# Side-chain swaps in a nanobody against a PadR-family protein

The target is a bacterial transcription regulator PadR N-terminal domain-containing protein.

Target sequence: MDIQVPTVVLDGTVLSILSKEDTYGYVITKTVQEHLNISESTMYPVLRRLKKNNYLTNYDEPFEGRIRRYYHITDEGVARLAEIRTAWSDFDKSVNALLEGE

Starting nanobody, numbered sequentially along the chain: EVQLVESGGGVVQPGGSLRLSCAASGFTVDDRLMYWYRQAAGIERELIASITSNGNLFYVDSVKGRFTISRDNSENTMYLQMNSLRAEDTGLYYCATYERKRRRGLTVWGQGTLVTVSS

Predicted structure:
Amino acid sequence: MDIQVPTVVLDGTVLSILSKEDTYGYVITKTVQEHLNISESTMYPVLRRLKKNNYLTNYDEPFEGRIRRYYHITDEGVARLAEIRTAWSDFDKSVNALLEGE
Amino acid sequence: EVQLVESGGGVVQPGGSLRLSCAASGFTVDDRLMYWYRQAAGIERELIASITSNGNLFYVDSVKGRFTISRDNSENTMYLQMNSLRAEDTGLYYCATYERKRRRGLTVWGQGTLVTVSS
Repeated sequence: MDIQVPTVVLDGTVLSILSKEDTYGYVITKTVQEHLNISESTMYPVLRRLKKNNYLTNYDEPFEGRIRRYYHITDEGVARLAEIRTAWSDFDKSVNALLEGE
Repeated sequence: EVQLVESGGGVVQPGGSLRLSCAASGFTVDDRLMYWYRQAAGIERELIASITSNGNLFYVDSVKGRFTISRDNSENTMYLQMNSLRAEDTGLYYCATYERKRRRGLTVWGQGTLVTVSS
């Protein structure tokens, strides 16, 4: 049985990856897929939404004769990530209290 | 080098007030995201308030209406005004900022200032 990942949690995972280091879409997607059962088609809307909301930007860099698009988390994105972590911590505690009979 | 130094902690009675300061060096306080966190004994640090470079504010529910974050560019200092203090507000208070070098980012912390709320 798979638990569906809420949109705000997916946003948080992408922001978390980018808060540590700028990287590009392939790496972001593969990093999320190492932990979550998420399709590539699910990840592109996440990146698009985060950019639209000014939580990240992008820039192009030459790499081995090609152009690679890197994503960069903004200050607003870092603030949003902190809010998501707090919200997740509260949610996690509440769910665990109920599932474990607290 | 980015550095943060907190001050203004102390012992206060419930219902009292304190003003914490976070003196910054290596950047201007209105140019980037800054946070206040607190840590009670035996618990992980928790975010309590933040201010972005654009002046957008965030407070957790437990401090809304009681705490106010502000900045003073002339002193290069961020403040946390804490009113109506409760015993549950006791803890070590940290300021922090997000710093980026090249493509890598990390949070830079101050040393913390202790706030004790007791009768």

Every structure and effect described here is predicted, and none rests on a measurement.

## Round 1: L33F/R104S

In the binder's CDR1, L33 rests against target D75, V78 and A79 and makes a backbone hydrogen bond to D75. In CDR3, R104 forms a salt bridge with target E21. When L33F/R104S is introduced, the predicted complex is far weaker than that of the parent, the best design so far.

No reliable binding pose emerges. Serine cannot form the salt bridge, which may contribute, but the two swaps cannot be judged separately. The starting design remains the parent.

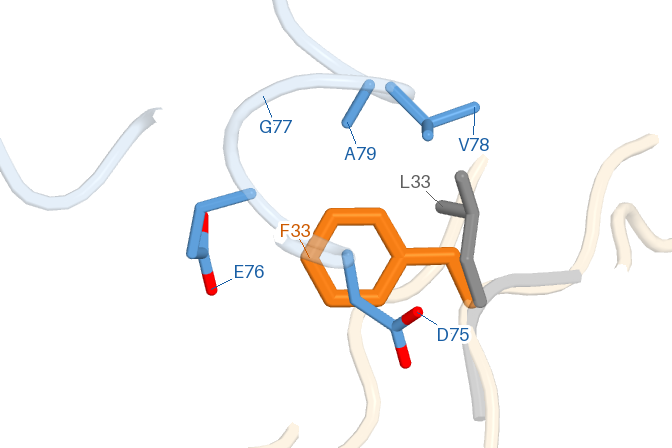
L33F overlaid on the parent's pose, with the old side chain gray, the new one orange and target D75 to A79 blue. Dashes in these pictures mark polar contacts in a single prediction; some don't hold up in repeat predictions, and the text doesn't count them.

## Round 2: R32L/R104S

Binder R32 only grazes target D75, while R104 pairs with target E21. Introduce R32L/R104S and the result is a decline in predicted binding.

L32 still grazes D75, and S104 merely brushes target K20 and E21. Losing the salt bridge, along with two positive charges facing an acidic surface, is the likely cost. Neither swap is kept.

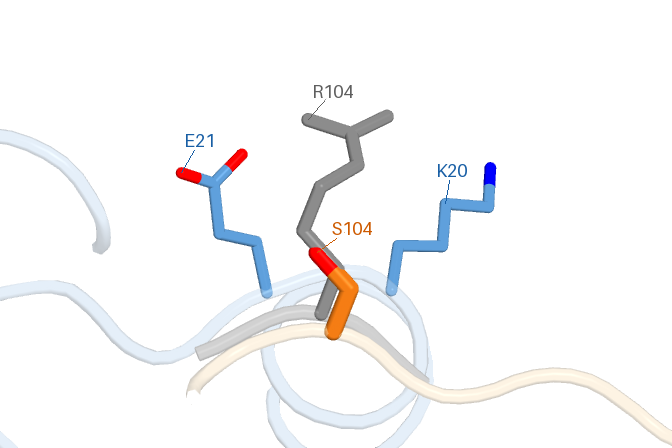
R104S beside target K20 and E21.

## Round 3: Y35H/F58S

Binder Y35 lies just within reach of target V78 and A82, and F58 in CDR2 leans on target E83. The binder bearing Y35H/F58S is predicted to underperform the parent by a wide margin.

Its placement on the target is uncertain, and it is dropped. Both swaps shrink aromatic side chains, plausibly leaving this target helix less well covered.

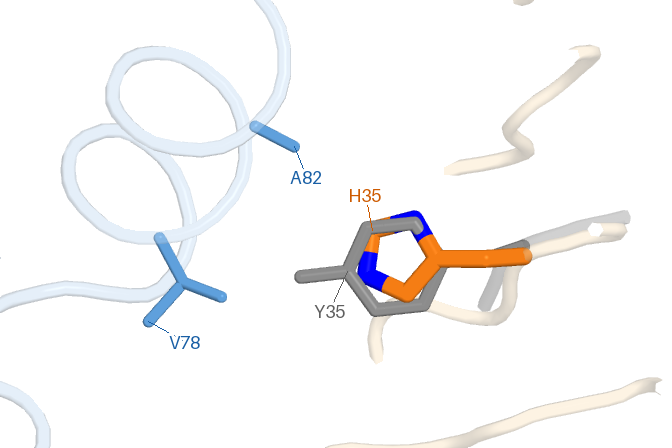
Y35H with target V78 and A82.

## Round 4: L33F/L57T

Binder L33 sits against target D75, V78 and A79, whereas L57 in CDR2 has no lasting contact. The L33F/L57T mutant is expected to bind far less avidly than the parent.

There is no dependable pose to explain the loss. Any effect of threonine may be indirect, since it adjoins the binder's contact residue F58. The parent stands.

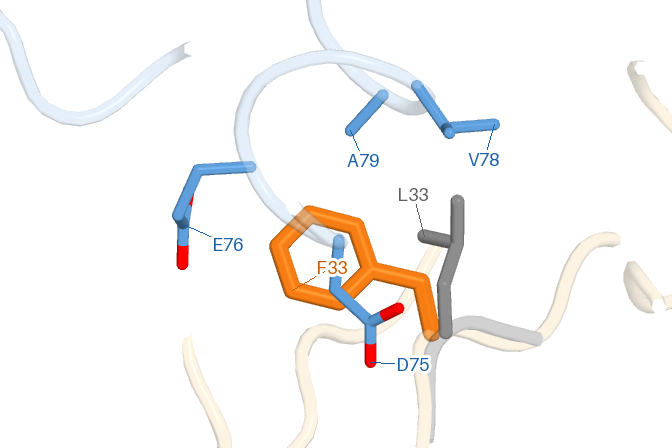
L33F overlaid on the parent's pose, with target D75, E76, V78 and A79.

## Round 5: L33F/S53T

Both binder positions meet target D75: L33 through packing and a backbone hydrogen bond, S53 only glancingly. When L33F/S53T is introduced, the modelled complex is much weaker.

The variant finds no well-defined orientation and is set aside. Enlarging two side chains around one aspartate might disturb the local fit.

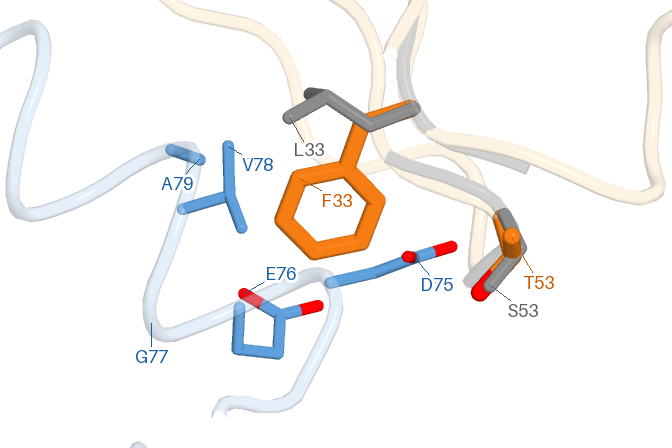
L33F/S53T superimposed on the parent's pose, with target D75 to A79.

## Round 6: L33E/Y35I

Binder L33 covers target D75, V78 and A79, and Y35 skims V78 and A82 on the same helix. Introduce L33E/Y35I and predicted binding declines steeply.

No trustworthy pose results, and the pair is discarded. Glutamate would put a negative charge beside an aspartate and over nonpolar side chains, a probable mismatch, although removing the tyrosine may also matter.

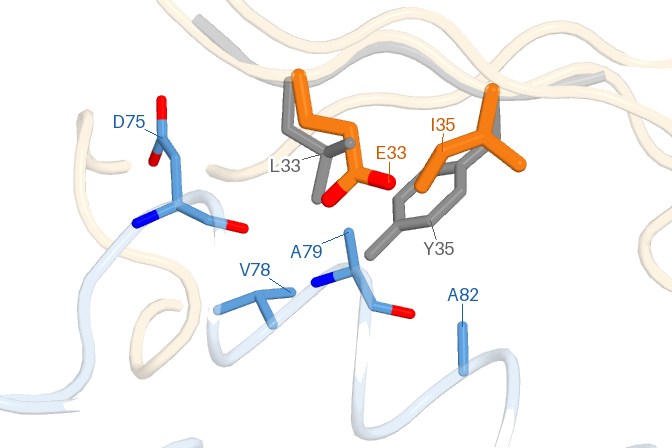
L33E/Y35I overlaid on the parent's pose, with target D75, V78, A79 and A82.

## Round 7: L33F/L106S

The swap at binder L33, over target D75, V78 and A79, now comes with one at L106, a CDR3 residue without a steady target partner. In the prediction, the binder bearing L33F/L106S underperforms the parent.

F33 keeps the leucine's packing partners and backbone hydrogen bond, so the ring can evidently be accommodated. S106 just reaches target S19. These contacts do not explain the decline; perhaps a nonpolar residue at 106 helps support CDR3. The parent is unchanged.

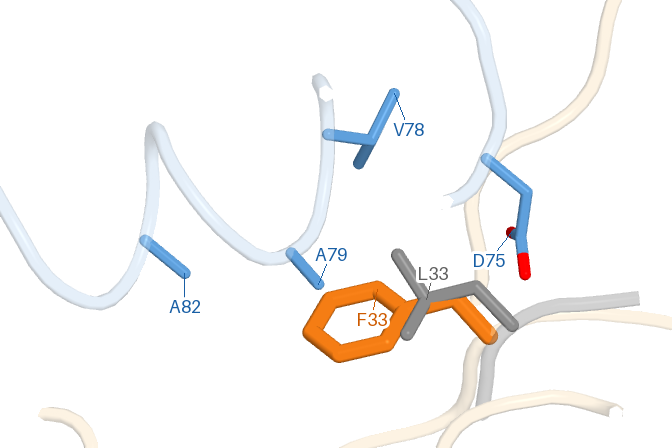
L33F against target D75, V78, A79 and A82.

## Round 8: D31K/Y35I

Binder D31 has marginal contact with target D75, as does Y35 with target V78 and A82. The D31K/Y35I mutant is expected to bind less avidly than the parent.

K31 remains marginal, with no salt bridge to D75, and I35 has no steady contact. Binder Y98 gains packing against target I73, but the pair is not retained. The lysine may be too peripheral to help, and the isoleucine too short to reach the helix.

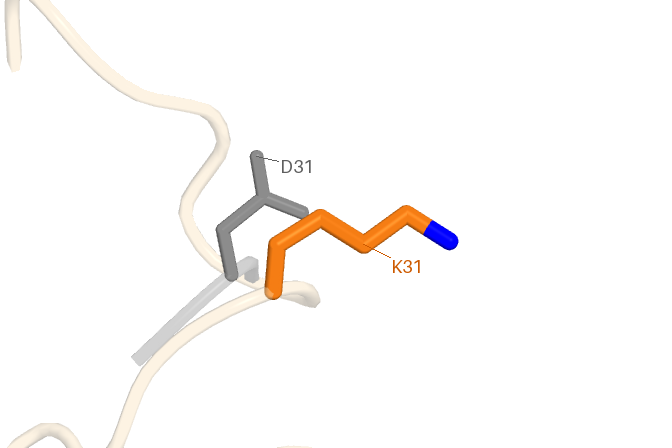
D31K, with no target residue near enough to be drawn.

## Round 9: L33F/G105P

Binder L33 lies on target D75, V78 and A79, while G105 shares a main-chain hydrogen bond with target K20. When L33F/G105P is introduced, the computed complex is far weaker.

The variant cannot be placed reliably and is rejected. Proline lacks an amide hydrogen and restricts the backbone, so it could disrupt the pairing with the target loop.

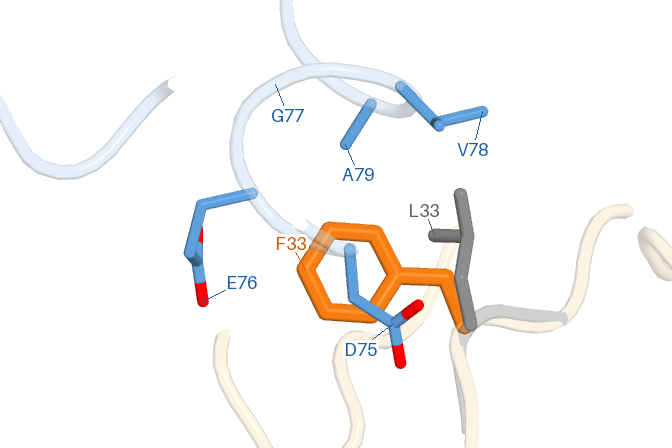
L33F superimposed on the parent's pose, beside target D75 to A79.

## Round 10: R32Y/L33F

Of these CDR1 neighbours, R32 brushes target D75, and L33 presses on D75, V78 and A79. Introduce R32Y/L33F and what follows is a large decline in predicted binding.

The binding geometry is unresolved. Adjacent rings might reshape CDR1, and the lost positive charge might lessen attraction to the target. Neither swap goes forward.

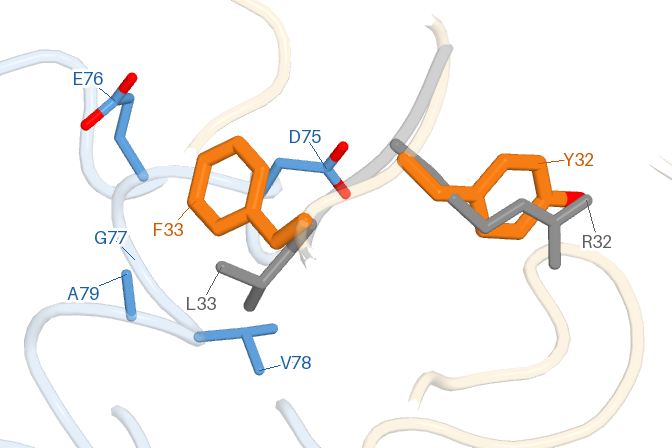
R32Y/L33F overlaid on the parent's pose, with target D75 to A79.

## Round 11: Y98L/R103N

Binder Y98 hydrogen-bonds to the backbone of target S19 and lies against S19 and V78. Binder R103 pairs backbones with target D22, rests on D22 and Y70, hydrogen-bonds to Y70 and forms a salt bridge with E61. The binder bearing Y98L/R103N falls far short of the parent in the prediction.

No convincing pose is found, and the parent stays. Leucine has no hydroxyl, and asparagine lacks arginine's reach and charge, so two anchors probably weaken together.

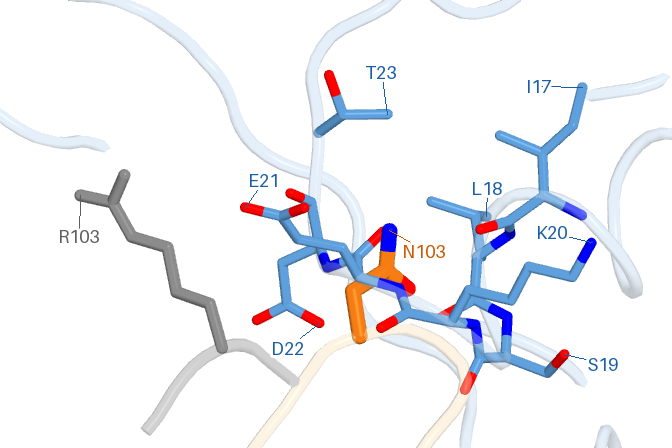
R103N overlaid on the parent's pose, with target I17 to T23.

## Round 12: L33R/Y35I

Binder L33 contacts target D75, V78 and A79, with Y35 lightly touching target V78 and A82. The L33R/Y35I mutant is expected to bind much less avidly than the parent.

It has no settled pose and is dropped. Arginine could in principle pair with D75, but may suit the nonpolar V78 and A79 poorly. Its effect is not separable from that of Y35I.

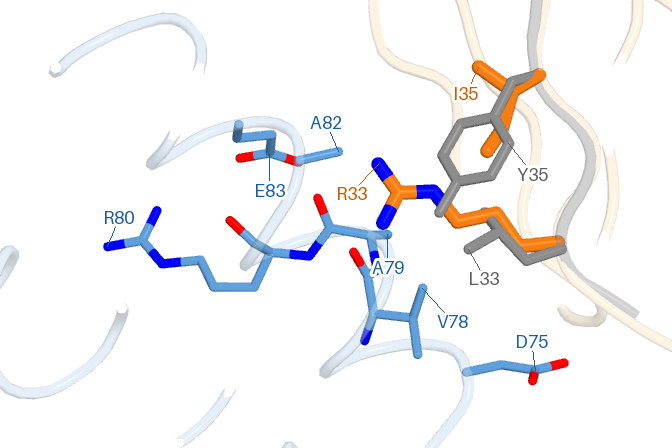
L33R/Y35I overlaid on the parent's pose, with target D75, V78, A79, R80, A82 and E83.

## Round 13: Y98V/R104Y

Binder Y98 spans target S19 and V78, and R104 makes an ion pair with target E21. When Y98V/R104Y is introduced, the predicted complex is far weaker.

The new contacts cannot be assigned with confidence. Valine cannot supply the side-chain hydrogen bond to S19, nor tyrosine the salt bridge, and either loss could contribute. Both swaps are discarded.

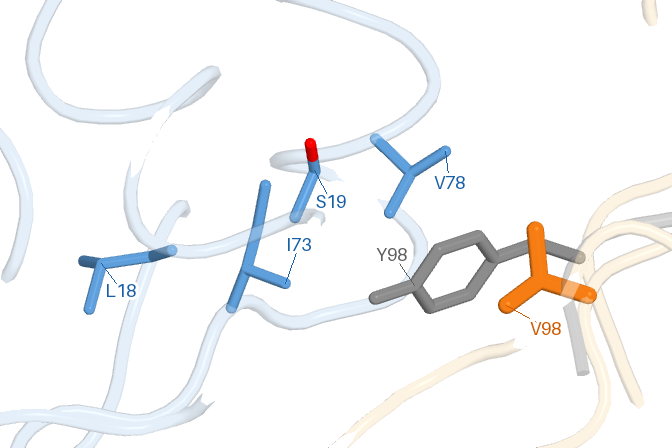
Y98V among target L18, S19, I73 and V78.

## Round 14: L33F/G105Y

Binder L33 meets target D75, V78 and A79, and G105 bonds backbone to backbone with target K20. Introduce L33F/G105Y and computed binding drops sharply.

No clear pose survives, and the parent is kept. Glycine may permit a close approach or a backbone shape that other residues resist, although both glycine replacements come with L33F.

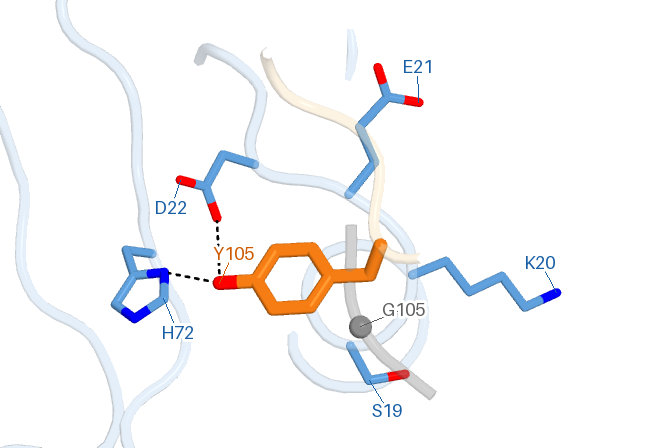
G105Y beside target S19 to D22 and H72.

## Round 15: F58S/Y98K

Binder F58 rests on target E83, while Y98 touches target V78 and hydrogen-bonds to the S19 backbone. The binder bearing F58S/Y98K is predicted to underperform the parent severely.

Its orientation is uncertain, and it is not carried forward. A small serine and a flexible, charged lysine are probably poor substitutes for two broad rings.

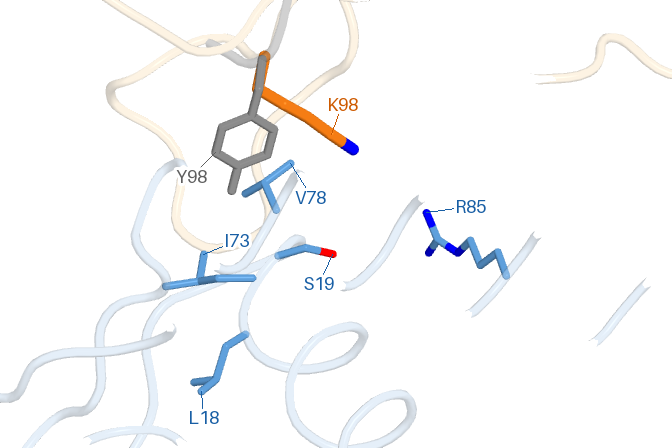
Y98K overlaid on the parent's pose, with target L18, S19, I73, V78 and R85.

## Round 16: L33F/L106F

Binder L33 lies against target D75, V78 and A79, and L106 has no persistent target contact. The L33F/L106F mutant is expected to bind more avidly than the parent, and it becomes the new parent.

F33 now covers target D75, E76 and A79, without the backbone hydrogen bond, and F106 only brushes target S19. Binder Y35 gains packing against target A79 and a hydrogen bond to its backbone. Framework L47 reaches target E83, while binder N54 loses its hydrogen bond to target E76.

This variant differs from that of round 7 only at position 106, so phenylalanine is favored over serine there when F33 is present. With so little direct contact, F106 probably acts within the binder, helping it settle differently along the helix.

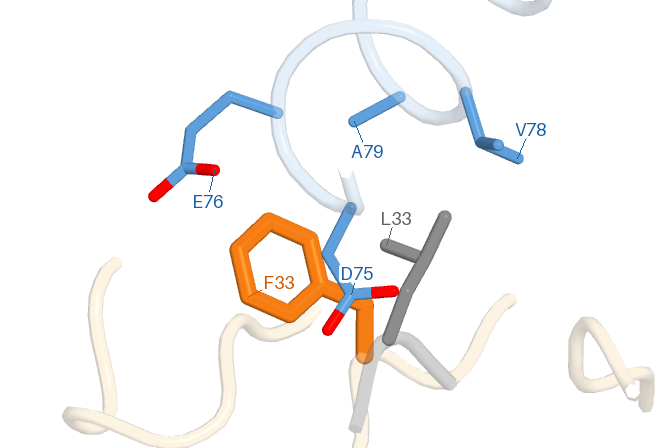
L33F against target D75, E76, V78 and A79.

## Round 17: D30S/F58Y

Binder D30 has no steady target partner, and F58 leans on target E83. When D30S/F58Y is introduced, the modelled complex is far weaker.

Y58 still meets E83, and S30 remains out of steady contact. However, binder F33 shifts from target E76 to V78, binder S53 gains a hydrogen bond to target D75, and Y35 loses both its packing and its hydrogen bond at target A79. Undoing that arrangement may explain the loss, though either swap could be responsible. The parent remains L33F/L106F.

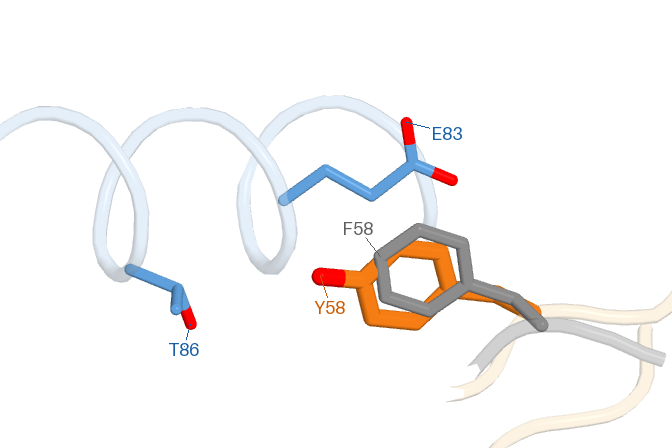
F58Y beside target E83 and T86.

## Round 18: V29F/T107F

Neither binder V29 in CDR1 nor T107 in CDR3 touches the target consistently. Introduce V29F/T107F and the result is an improvement in predicted binding. Both swaps join the parent.

F107 reaches target V78, while F29 makes no steady contact. Binder R100 gains a salt bridge to target D75, and L47 loses its contact with target E83. Covering the valine with a ring and adding an ion pair are plausible sources of the gain, but F29 could contribute indirectly.

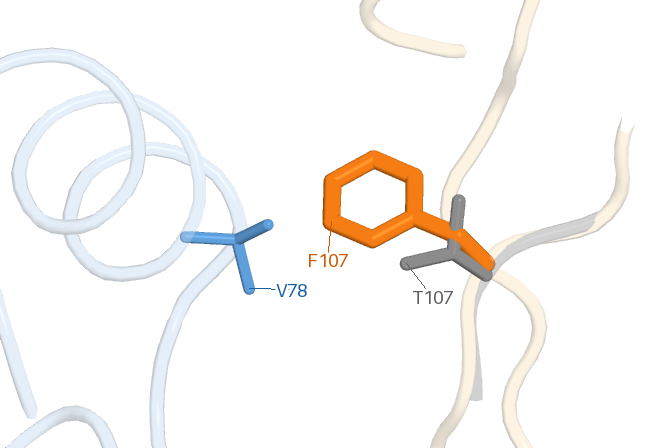
T107F with target V78.

## Round 19: F33H/Y98D

Binder F33 lies over target D75, E76 and A79, and Y98 links target S19 and V78. The binder bearing F33H/Y98D is predicted to fall far below the parent.

It yields no reliable pose and is dropped. Histidine offers a smaller, more polar ring, and aspartate brings a short, charged side chain to a partly nonpolar site. Both could undermine packing.

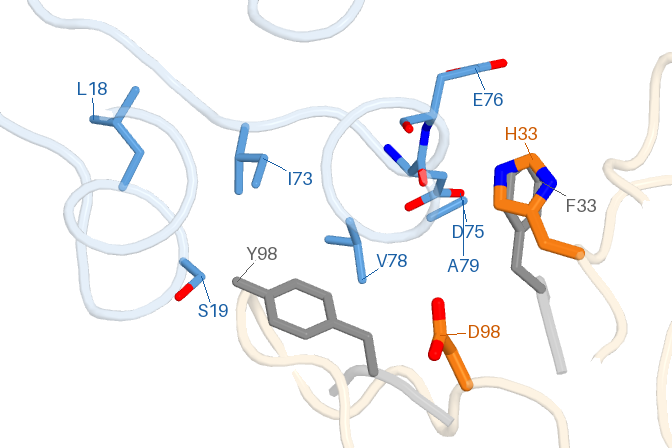
F33H/Y98D with target L18, S19, I73, D75, E76, V78 and A79.

## The final design

The best design carries V29F/L33F/L106F/T107F. It has a confidently modelled interface and is predicted to bind far better than the starting nanobody.

Final sequence: EVQLVESGGGVVQPGGSLRLSCAASGFTFDDRFMYWYRQAAGIERELIASITSNGNLFYVDSVKGRFTISRDNSENTMYLQMNSLRAEDTGLYYCATYERKRRRGFFVWGQGTLVTVSS

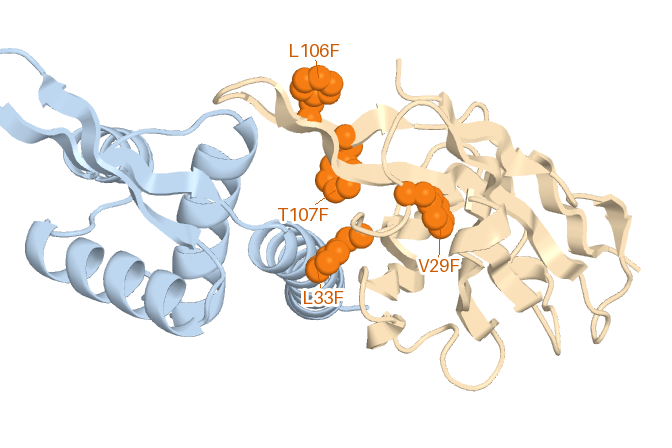
The whole final complex, with the target pale blue, the binder pale orange and the side chains that differ from the start as orange spheres.

## What this target wants from a binder

Along the target helix from D75 to E83, the predictions favor aromatic and nonpolar cover. Binder F33 lies over D75, E76 and A79, Y35 hydrogen-bonds to the A79 backbone, F107 meets V78, L47 meets A82 and F58 meets E83. Context matters: F33 is favored together with F106, yet every other pair that introduces it loses.

Around the neighbouring target loop and strands, they favor a basic CDR3 rich in hydrogen bonds. Binder R100 engages target H72, I73 and D75, R103 engages D22, E61 and Y70, and R104 lies against E21. A tyrosine at binder position 98 spans target S19 and V78, and a glycine at 105 pairs with the backbone of target K20.

Because all swaps come in pairs, cautions about single positions are inferences. The predictions argue against a charge at binder position 33, smaller side chains at 35, serine or tyrosine at 58, serine at 106, replacing Y98 or G105, and removing the arginines at 103 and 104.